# Side-chain recognition of a Bacteroidota GIN domain protein by a minibinder

The target is the auto-transporter adhesin head GIN domain-containing protein from Bacteroidota.

Target sequence: MANVDHPNKQGVFEVVSSFAIKRRGEFYFLGQIKEGKLEVDWYLNITLNSSLALTIKVDTIEDIEITGEKSSYKLIISKEDPEMLDLLLGMSIENEYVDVTINGED

Starting binder sequence: NPEDDEEFVEFVLEVLEEMEEIVKEISDELVKEILEDMIEDIRELIQEFERKAGELDPEELRRDIFEIRRSGRHLMRFVSVVFGREKQ

Computed backbone of the complex, before any changes:
Amino acid sequence: MANVDHPNKQGVFEVVSSFAIKRRGEFYFLGQIKEGKLEVDWYLNITLNSSLALTIKVDTIEDIEITGEKSSYKLIISKEDPEMLDLLLGMSIENEYVDVTINGED
Amino acid sequence: NPEDDEEFVEFVLEVLEEMEEIVKEISDELVKEILEDMIEDIRELIQEFERKAGELDPEELRRDIFEIRRSGRHLMRFVSVVFGREKQ
Repeated sequence: MANVDHPNKQGVFEVVSSFAIKRRGEFYFLGQIKEGKLEVDWYLNITLNSSLALTIKVDTIEDIEITGEKSSYKLIISKEDPEMLDLLLGMSIENEYVDVTINGED
Repeated sequence: NPEDDEEFVEFVLEVLEEMEEIVKEISDELVKEILEDMIEDIRELIQEFERKAGELDPEELRRDIFEIRRSGRHLMRFVSVVFGREKQ
């Protein structure tokens, strides 16, 4: 059973860059885990305003090797339908911190 | 302006051809596949722009150019972050 007594937030992910590959039906967040942890089937919370966040499910996590650096970047992949891909593209998410949660509102 | 848009699209096509050659030399299969698919998505956007150019709908053409520019910027940023080469 989930531990409902601790904060829903499990970590913070810094999104350096984001993009879609429409032919795959996927949205990508390239970045680093800055606090805590992030696991598959958890959620990224993209702030829309002070009261509302878009929750995006983490379907795949890949490690990306950065030339000339030893730090590990993560590529977070979410399966999304075309309308959601367009929404995320329009948000222009980059150089932004997002909260990681175990539960989403889906 | 249509002349500037066609020049921009031709420039993007030239960049994509150069990127395709670079991608052939990439050994990381994940990075290579991502780049290949990003390039193909941009090519599809360009094909739609060229098809619509005969329809004379400036609003749609402007949106298509915006999408091509945005996707190209995402491609170049992905490359610069992964390879650390913004000096070109």

All structures and outcomes here are computed, and no statement about binding has been tested by experiment.

## 1. Mutant S71Q/H74N

The starting binder is the first template. In its third helix, Ser71 has no steady partner and His74 packs on target Phe19. The S71Q/H74N change is predicted to increase affinity, and this mutant becomes the template.

Asn74 keeps the Phe19 contact, while the longer Gln71 grazes target Ala20, Lys22 and Leu89. Binder Glu67 gains a salt bridge to target Lys22, though binder Val82 loses its backbone hydrogen bond to target Thr67. Extra reach at 71 and less bulk at 74 may both contribute.

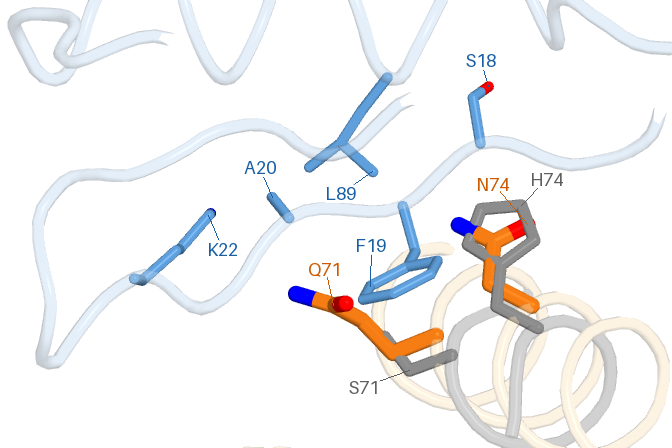
S71Q and H74N near target Phe19, Ala20, Lys22 and Leu89, with old side chains gray, new ones orange and target residues blue. Only one of the repeated predictions is pictured each time, with dashes for its possible hydrogen bonds; some don't hold up in repeat predictions, and the text doesn't count them.

## 2. Mutant L30F/D37S

In the binder's second helix, Leu30 rests on target Glu62 and Ile64. Asp37 lies against target Ile21, Arg23 and Arg24, forming a salt bridge with Arg24. In the model, L30F/D37S seems to hurt binding badly.

Phe30 reaches further, to target Leu75 and Ile77, but Ser37 retains only Ile21, and binder Glu33 loses its backbone hydrogen bond to Arg24. The added hydrophobic contact apparently cannot make up for a weaker hold on the arginines.

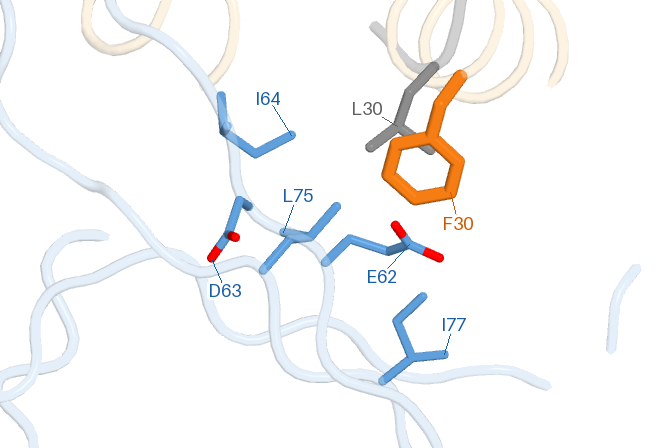
L30F beside target Glu62, Ile64, Leu75 and Ile77.

## 3. Mutant D41F/E86D

Binder Asp41, in the second helix, accepts a hydrogen bond from the backbone of target Lys22 and forms a salt bridge with Arg23. Binder Glu86, in a loop, hydrogen-bonds to target Thr67. Introducing D41F/E86D is expected to lower binding sharply.

No reliable pose emerges. Phenylalanine can supply neither of the polar interactions of Asp41, a plausible cause, although the shorter side chain at 86 may also matter.

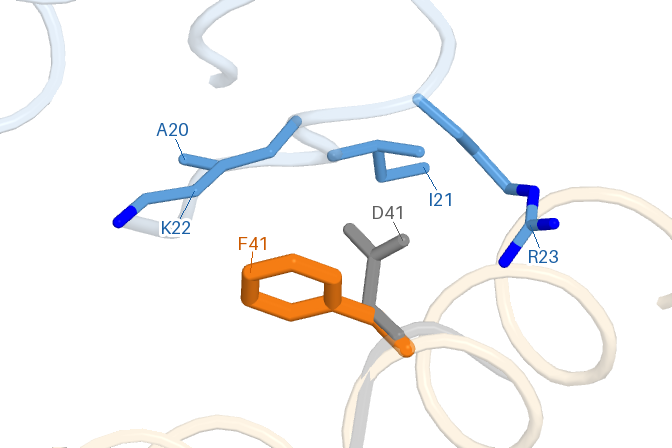
D41F laid onto the template's pose, near target Ile21, Lys22 and Arg23.

## 4. Mutant N74Y/R85V

Binder Asn74 sits on target Phe19, and the binder's loop residue Arg85 hydrogen-bonds to target Tyr73. The N74Y/R85V change greatly decreases predicted affinity.

Tyr74 keeps Phe19 and adds packing and a hydrogen bond at target Leu89, whereas Val85 has no lasting contact. The hydrogen bonds from binder Glu33 to target Arg24 and binder Arg77 to target Asn95 disappear. The large ring may shift the binder, gaining locally at a cost elsewhere.

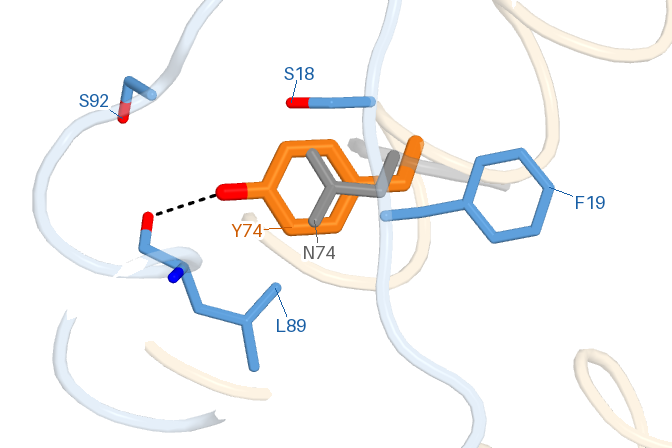
N74Y among target Ser18, Phe19, Leu89 and Ser92.

## 5. Mutant I34Y/D64Y

Ile34, in the binder's second helix, packs on target Phe19, while Asp64 in the third has no regular partner. I34Y/D64Y appears very harmful to modelled binding.

Tyr64 stays out of contact. Tyr34 leaves Phe19 for target Ile21, Arg24, Tyr28, Leu75 and Ile77, and binder Leu30, Glu33 and Glu67 lose their links to target Glu62, Arg24 and Lys22, respectively. Tyrosine is probably too large for the isoleucine's place.

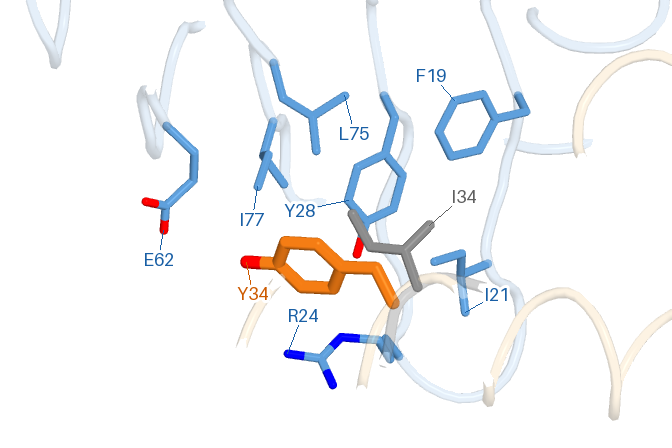
I34Y with target Phe19, Ile21, Arg24, Tyr28, Leu75 and Ile77.

## 6. Mutant D41T/E86V

These replacements remove the binder carboxylates that engage target Lys22 and Arg23 (Asp41) and target Thr67 (Glu86). Introducing D41T/E86V is predicted to reduce binding severely.

The model cannot place the binder with confidence. Threonine is small and polar but cannot form a salt bridge, which suggests that position 41 needs charge as well as compactness. Val86 may share responsibility.

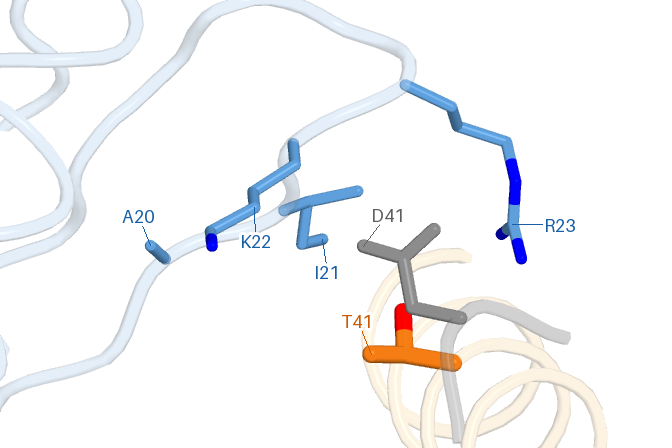
D41T near target Ile21, Lys22 and Arg23.

## 7. Mutant E33W/V82F

Glu33, in the binder's second helix, hydrogen-bonds through its backbone to target Arg24. Val82, in the third, brushes target Leu30, Ile64 and Ile66. The E33W/V82F change causes a large fall in computed affinity.

The complex has no dependable pose. Either aromatic ring could crowd the interface, since light contact does not necessarily mean there is room to spare.

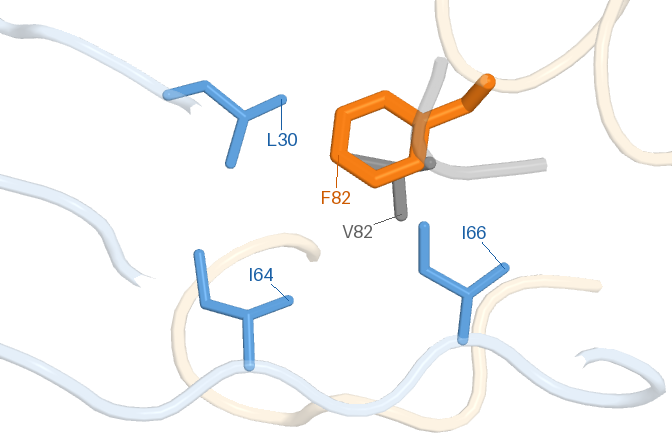
V82F facing target Leu30, Ile64 and Ile66.

## 8. Mutant D41K/E44Q

Binder Asp41 and Glu44, about a helical turn apart, both form salt bridges with target Arg23. D41K/E44Q seems strongly unfavorable for predicted binding.

No trustworthy arrangement is found. With one acid reversed in charge and the other neutralized, attraction to Arg23 probably gives way to repulsion.

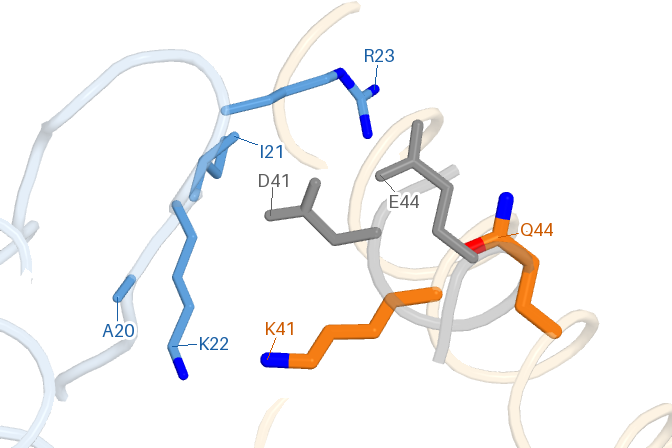
D41K and E44Q near target Lys22 and Arg23.

## 9. Mutant V31T/R77E

Binder Val31 only skims target Ile64. Arg77, in the binder's third helix, packs on target Ser17, hydrogen-bonds to Asn95 and the Val16 backbone, and forms a salt bridge with Glu94. Introducing V31T/R77E is expected to weaken binding greatly.

Thr31 behaves much like valine. Glu77 hydrogen-bonds to Ser17 but puts a negative charge next to Glu94, and the binder's links to target Arg24 through Glu33 and Lys22 through Glu67 are lost. Charge reversal is the likelier cause.

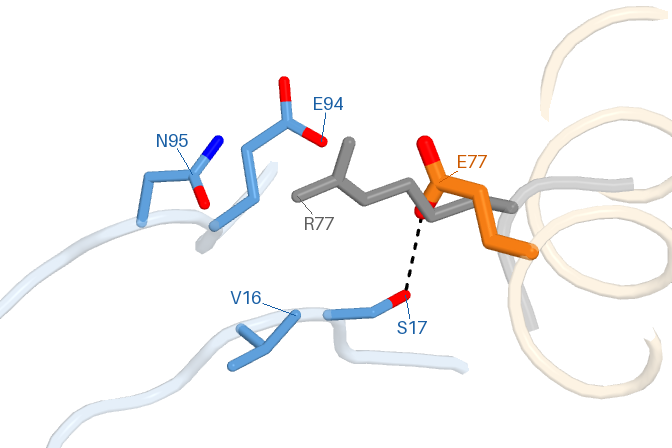
R77E with target Val16, Ser17, Glu94 and Asn95.

## 10. Mutant E67D/R70F

In the binder's third helix, Glu67 pairs with target Lys22 but lies close to the like-charged target Asp86. Binder Arg70 packs on target Leu89. The E67D/R70F change is predicted to decrease affinity substantially.

The pose is too uncertain to show new contacts. Aspartate may fall short of Lys22, and a rigid ring may fit poorly where a flexible, charged chain lay.

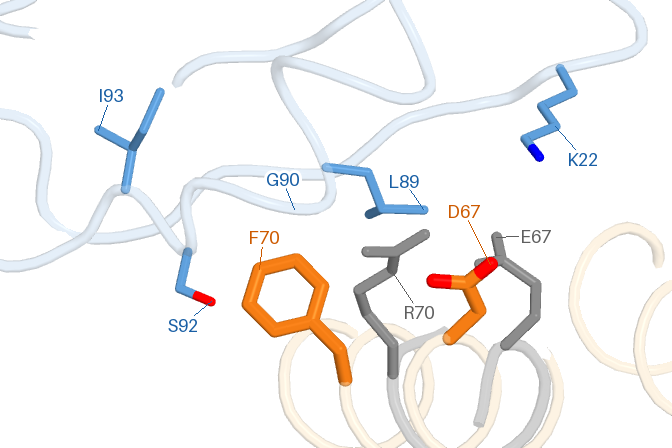
E67D and R70F near target Lys22, Leu89, Gly90 and Ser92.

## 11. Mutant N74D/E86P

Binder Asn74 contacts target Phe19, and binder Glu86 packs against and hydrogen-bonds to target Thr67. N74D/E86P seems to hurt binding in the model.

Asp74 still touches Phe19. Pro86 lets go of Thr67, although binder Val82 recovers its backbone bond to that residue. The cost may come from the lost Glu86 contact or from placing a charge against a nonpolar ring.

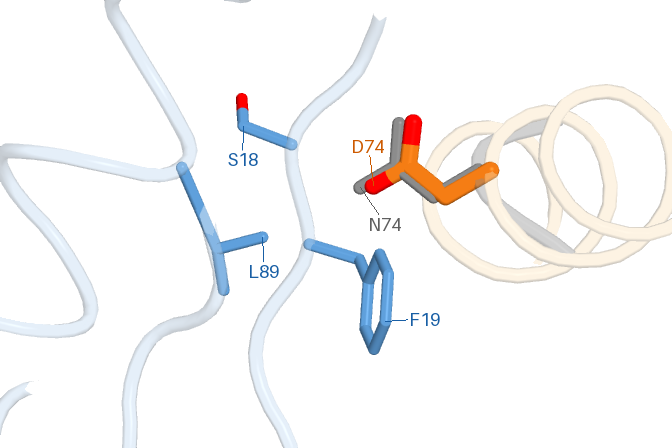
N74D beside target Ser18, Phe19 and Leu89.

## 12. Mutant E33S/E67F

Binder Glu33 holds target Arg24 through its backbone alone, and binder Glu67 sits near both its salt-bridge partner, target Lys22, and the acidic target Asp86. Introducing E33S/E67F is predicted to raise binding, and this mutant becomes the template.

Ser33 keeps the backbone bond and adds a side-chain hydrogen bond to Arg24. Phe67 gives up the salt bridge and packs on target Asp86 and Leu89. Nearby, binder Phe66 meets target Gly90 and binder Arg70 bonds to target Ser92, while binder Val81 leaves target Tyr73. Relief of repulsion and better packing plausibly help, but Ser33 may be just as important.

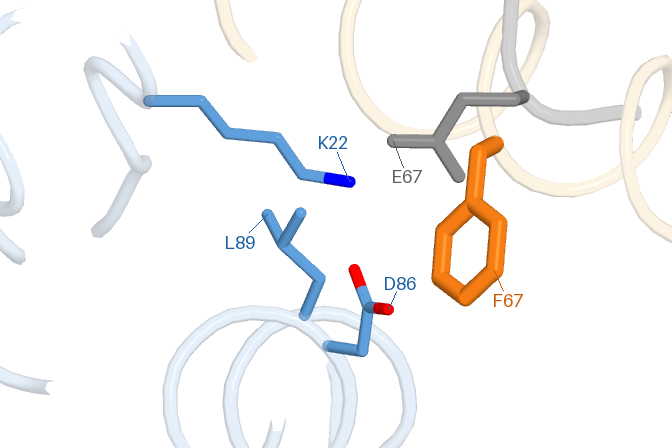
E67F with target Lys22, Asp86 and Leu89.

## 13. Mutant E40D/R70K

Binder Glu40 packs on target Arg23. Binder Arg70 packs against and hydrogen-bonds to target Leu89 and Ser92. The E40D/R70K change leaves predicted affinity about the same, and the template is retained.

Asp40 gains a salt bridge and a backbone hydrogen bond to Arg23, while Lys70 keeps only the bond to Ser92. Binder Asp41 and Gln71 stop packing on target Ile21 and Ala20, respectively. The gains and losses may cancel.

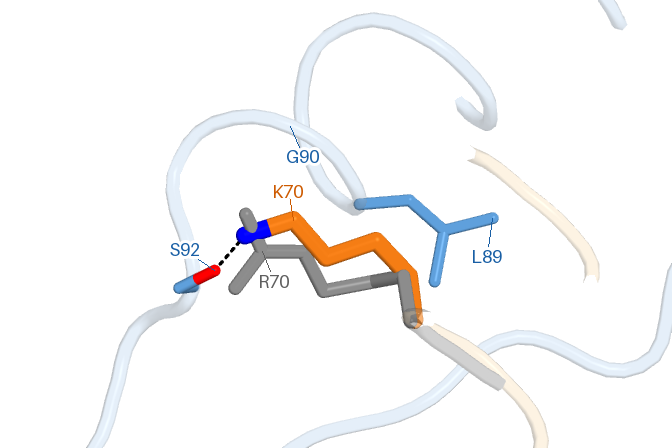
R70K near target Leu89, Gly90 and Ser92.

## 14. Mutant F67L/N74W

Binder Phe67 covers target Asp86 and Leu89, and binder Asn74 rests on target Phe19. F67L/N74W appears to damage computed binding severely.

Leu67 makes no persistent contact. Trp74 spreads across target Ser17, Ser18 and Phe19, bonding to the Ser18 backbone. However, binder Asp41 loses some of its hold on target Lys22 and Arg23, and binder Phe66 leaves target Gly90. As with tyrosine, bulk at 74 may displace the binder, and the lost Phe67 packing could add to the cost.

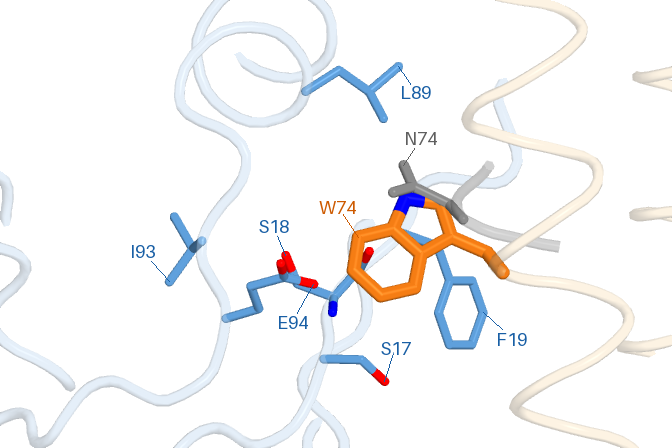
N74W among target Ser17, Ser18, Phe19, Leu89 and Glu94.

## 15. Mutant R73K/R77K

Binder Arg73 and Arg77 both form salt bridges with target Glu94, and Arg77 also hydrogen-bonds to target Val16 and Asn95. Introducing R73K/R77K is expected to leave binding essentially intact, and the template stays.

Lys73 has no stable partner. Lys77 loses the hydrogen bonds but keeps the salt bridge and its packing on target Ser17. Together with the glutamate mutant, this suggests that positive charge at 77 matters more than arginine's hydrogen bonds.

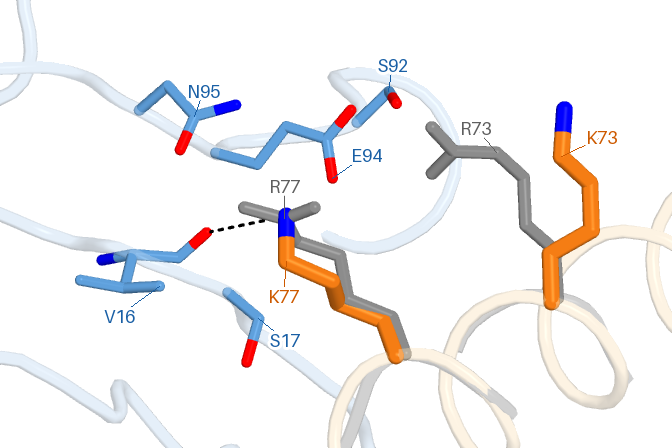
R73K and R77K near target Val16, Ser17, Glu94 and Asn95.

## 16. Mutant D41Y/F67H

Binder Asp41 packs on target Ile21 and Lys22, bonds to the Lys22 and Arg23 backbone, and pairs with Arg23's charge. Binder Phe67 lies on target Asp86 and Leu89. The D41Y/F67H change greatly decreases modelled affinity.

Tyr41 has no steady contact, and His67 keeps only Leu89. Binder Ile34, Asp37 and Phe66 slip from target Ile21, Arg23 and Gly90, respectively, while binder Phe78 and Val81 gain target Leu75 and Tyr73. Losing the Asp41 anchor probably lets the binder shift.

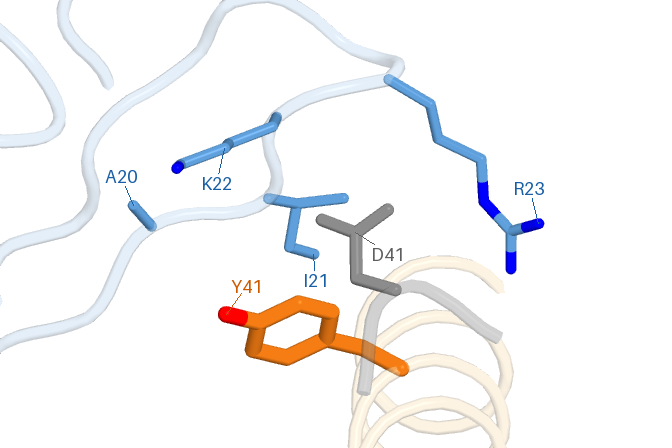
D41Y near target Ile21, Lys22 and Arg23.

## What the target asks of a binder

The best design is mutant 12, which carries E33S/E67F/S71Q/H74N. Its modelled interface is confident, and its predicted binding is far better than that of the starting binder.

Final binder sequence: NPEDDEEFVEFVLEVLEEMEEIVKEISDELVKSILEDMIEDIRELIQEFERKAGELDPEELRRDIFFIRRQGRNLMRFVSVVFGREKQ

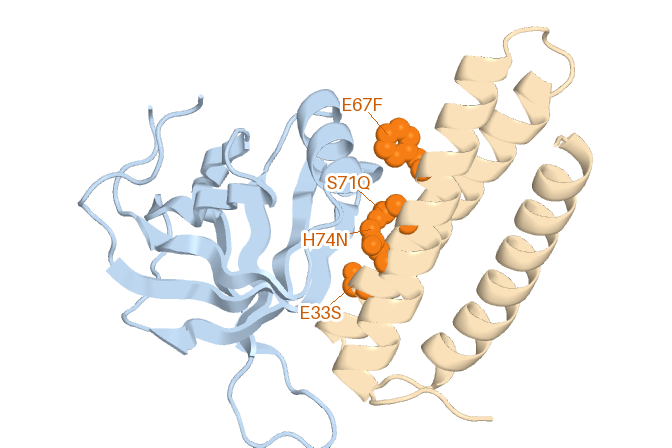
The final complex, with the target pale blue, the binder pale orange and side chains that differ from the start as orange spheres.

Because replacements came in pairs, preferences at single positions remain inferences. The predictions favor a hydrophobic center, with binder Ile34, Met38, Phe78 and Val81 covering target Val16, Phe19, Ile21 and Leu30. Beside it, binder Asp37, Asp41 and Glu44 supply negative charge for target Arg23 and Arg24, with Ser33 adding hydrogen bonds. Asp41 looks especially important, since every mutant lacking it fares far worse.

On the binder's third helix, the predictions favor phenylalanine at 67 against target Leu89, glutamine at 71 reaching target Ala20, and a compact, neutral residue at 74 over target Phe19. Arginine or lysine suits 70, near target Ser92, and 77, opposite target Glu94.

They disfavor removing the acids at binder positions 37 and 41, placing an acid at 74 or 77, and putting large rings at 33, 34, 70, 74 or 82. A residue that touches more of the target can still belong to a design with weaker predicted binding when established contacts are lost elsewhere.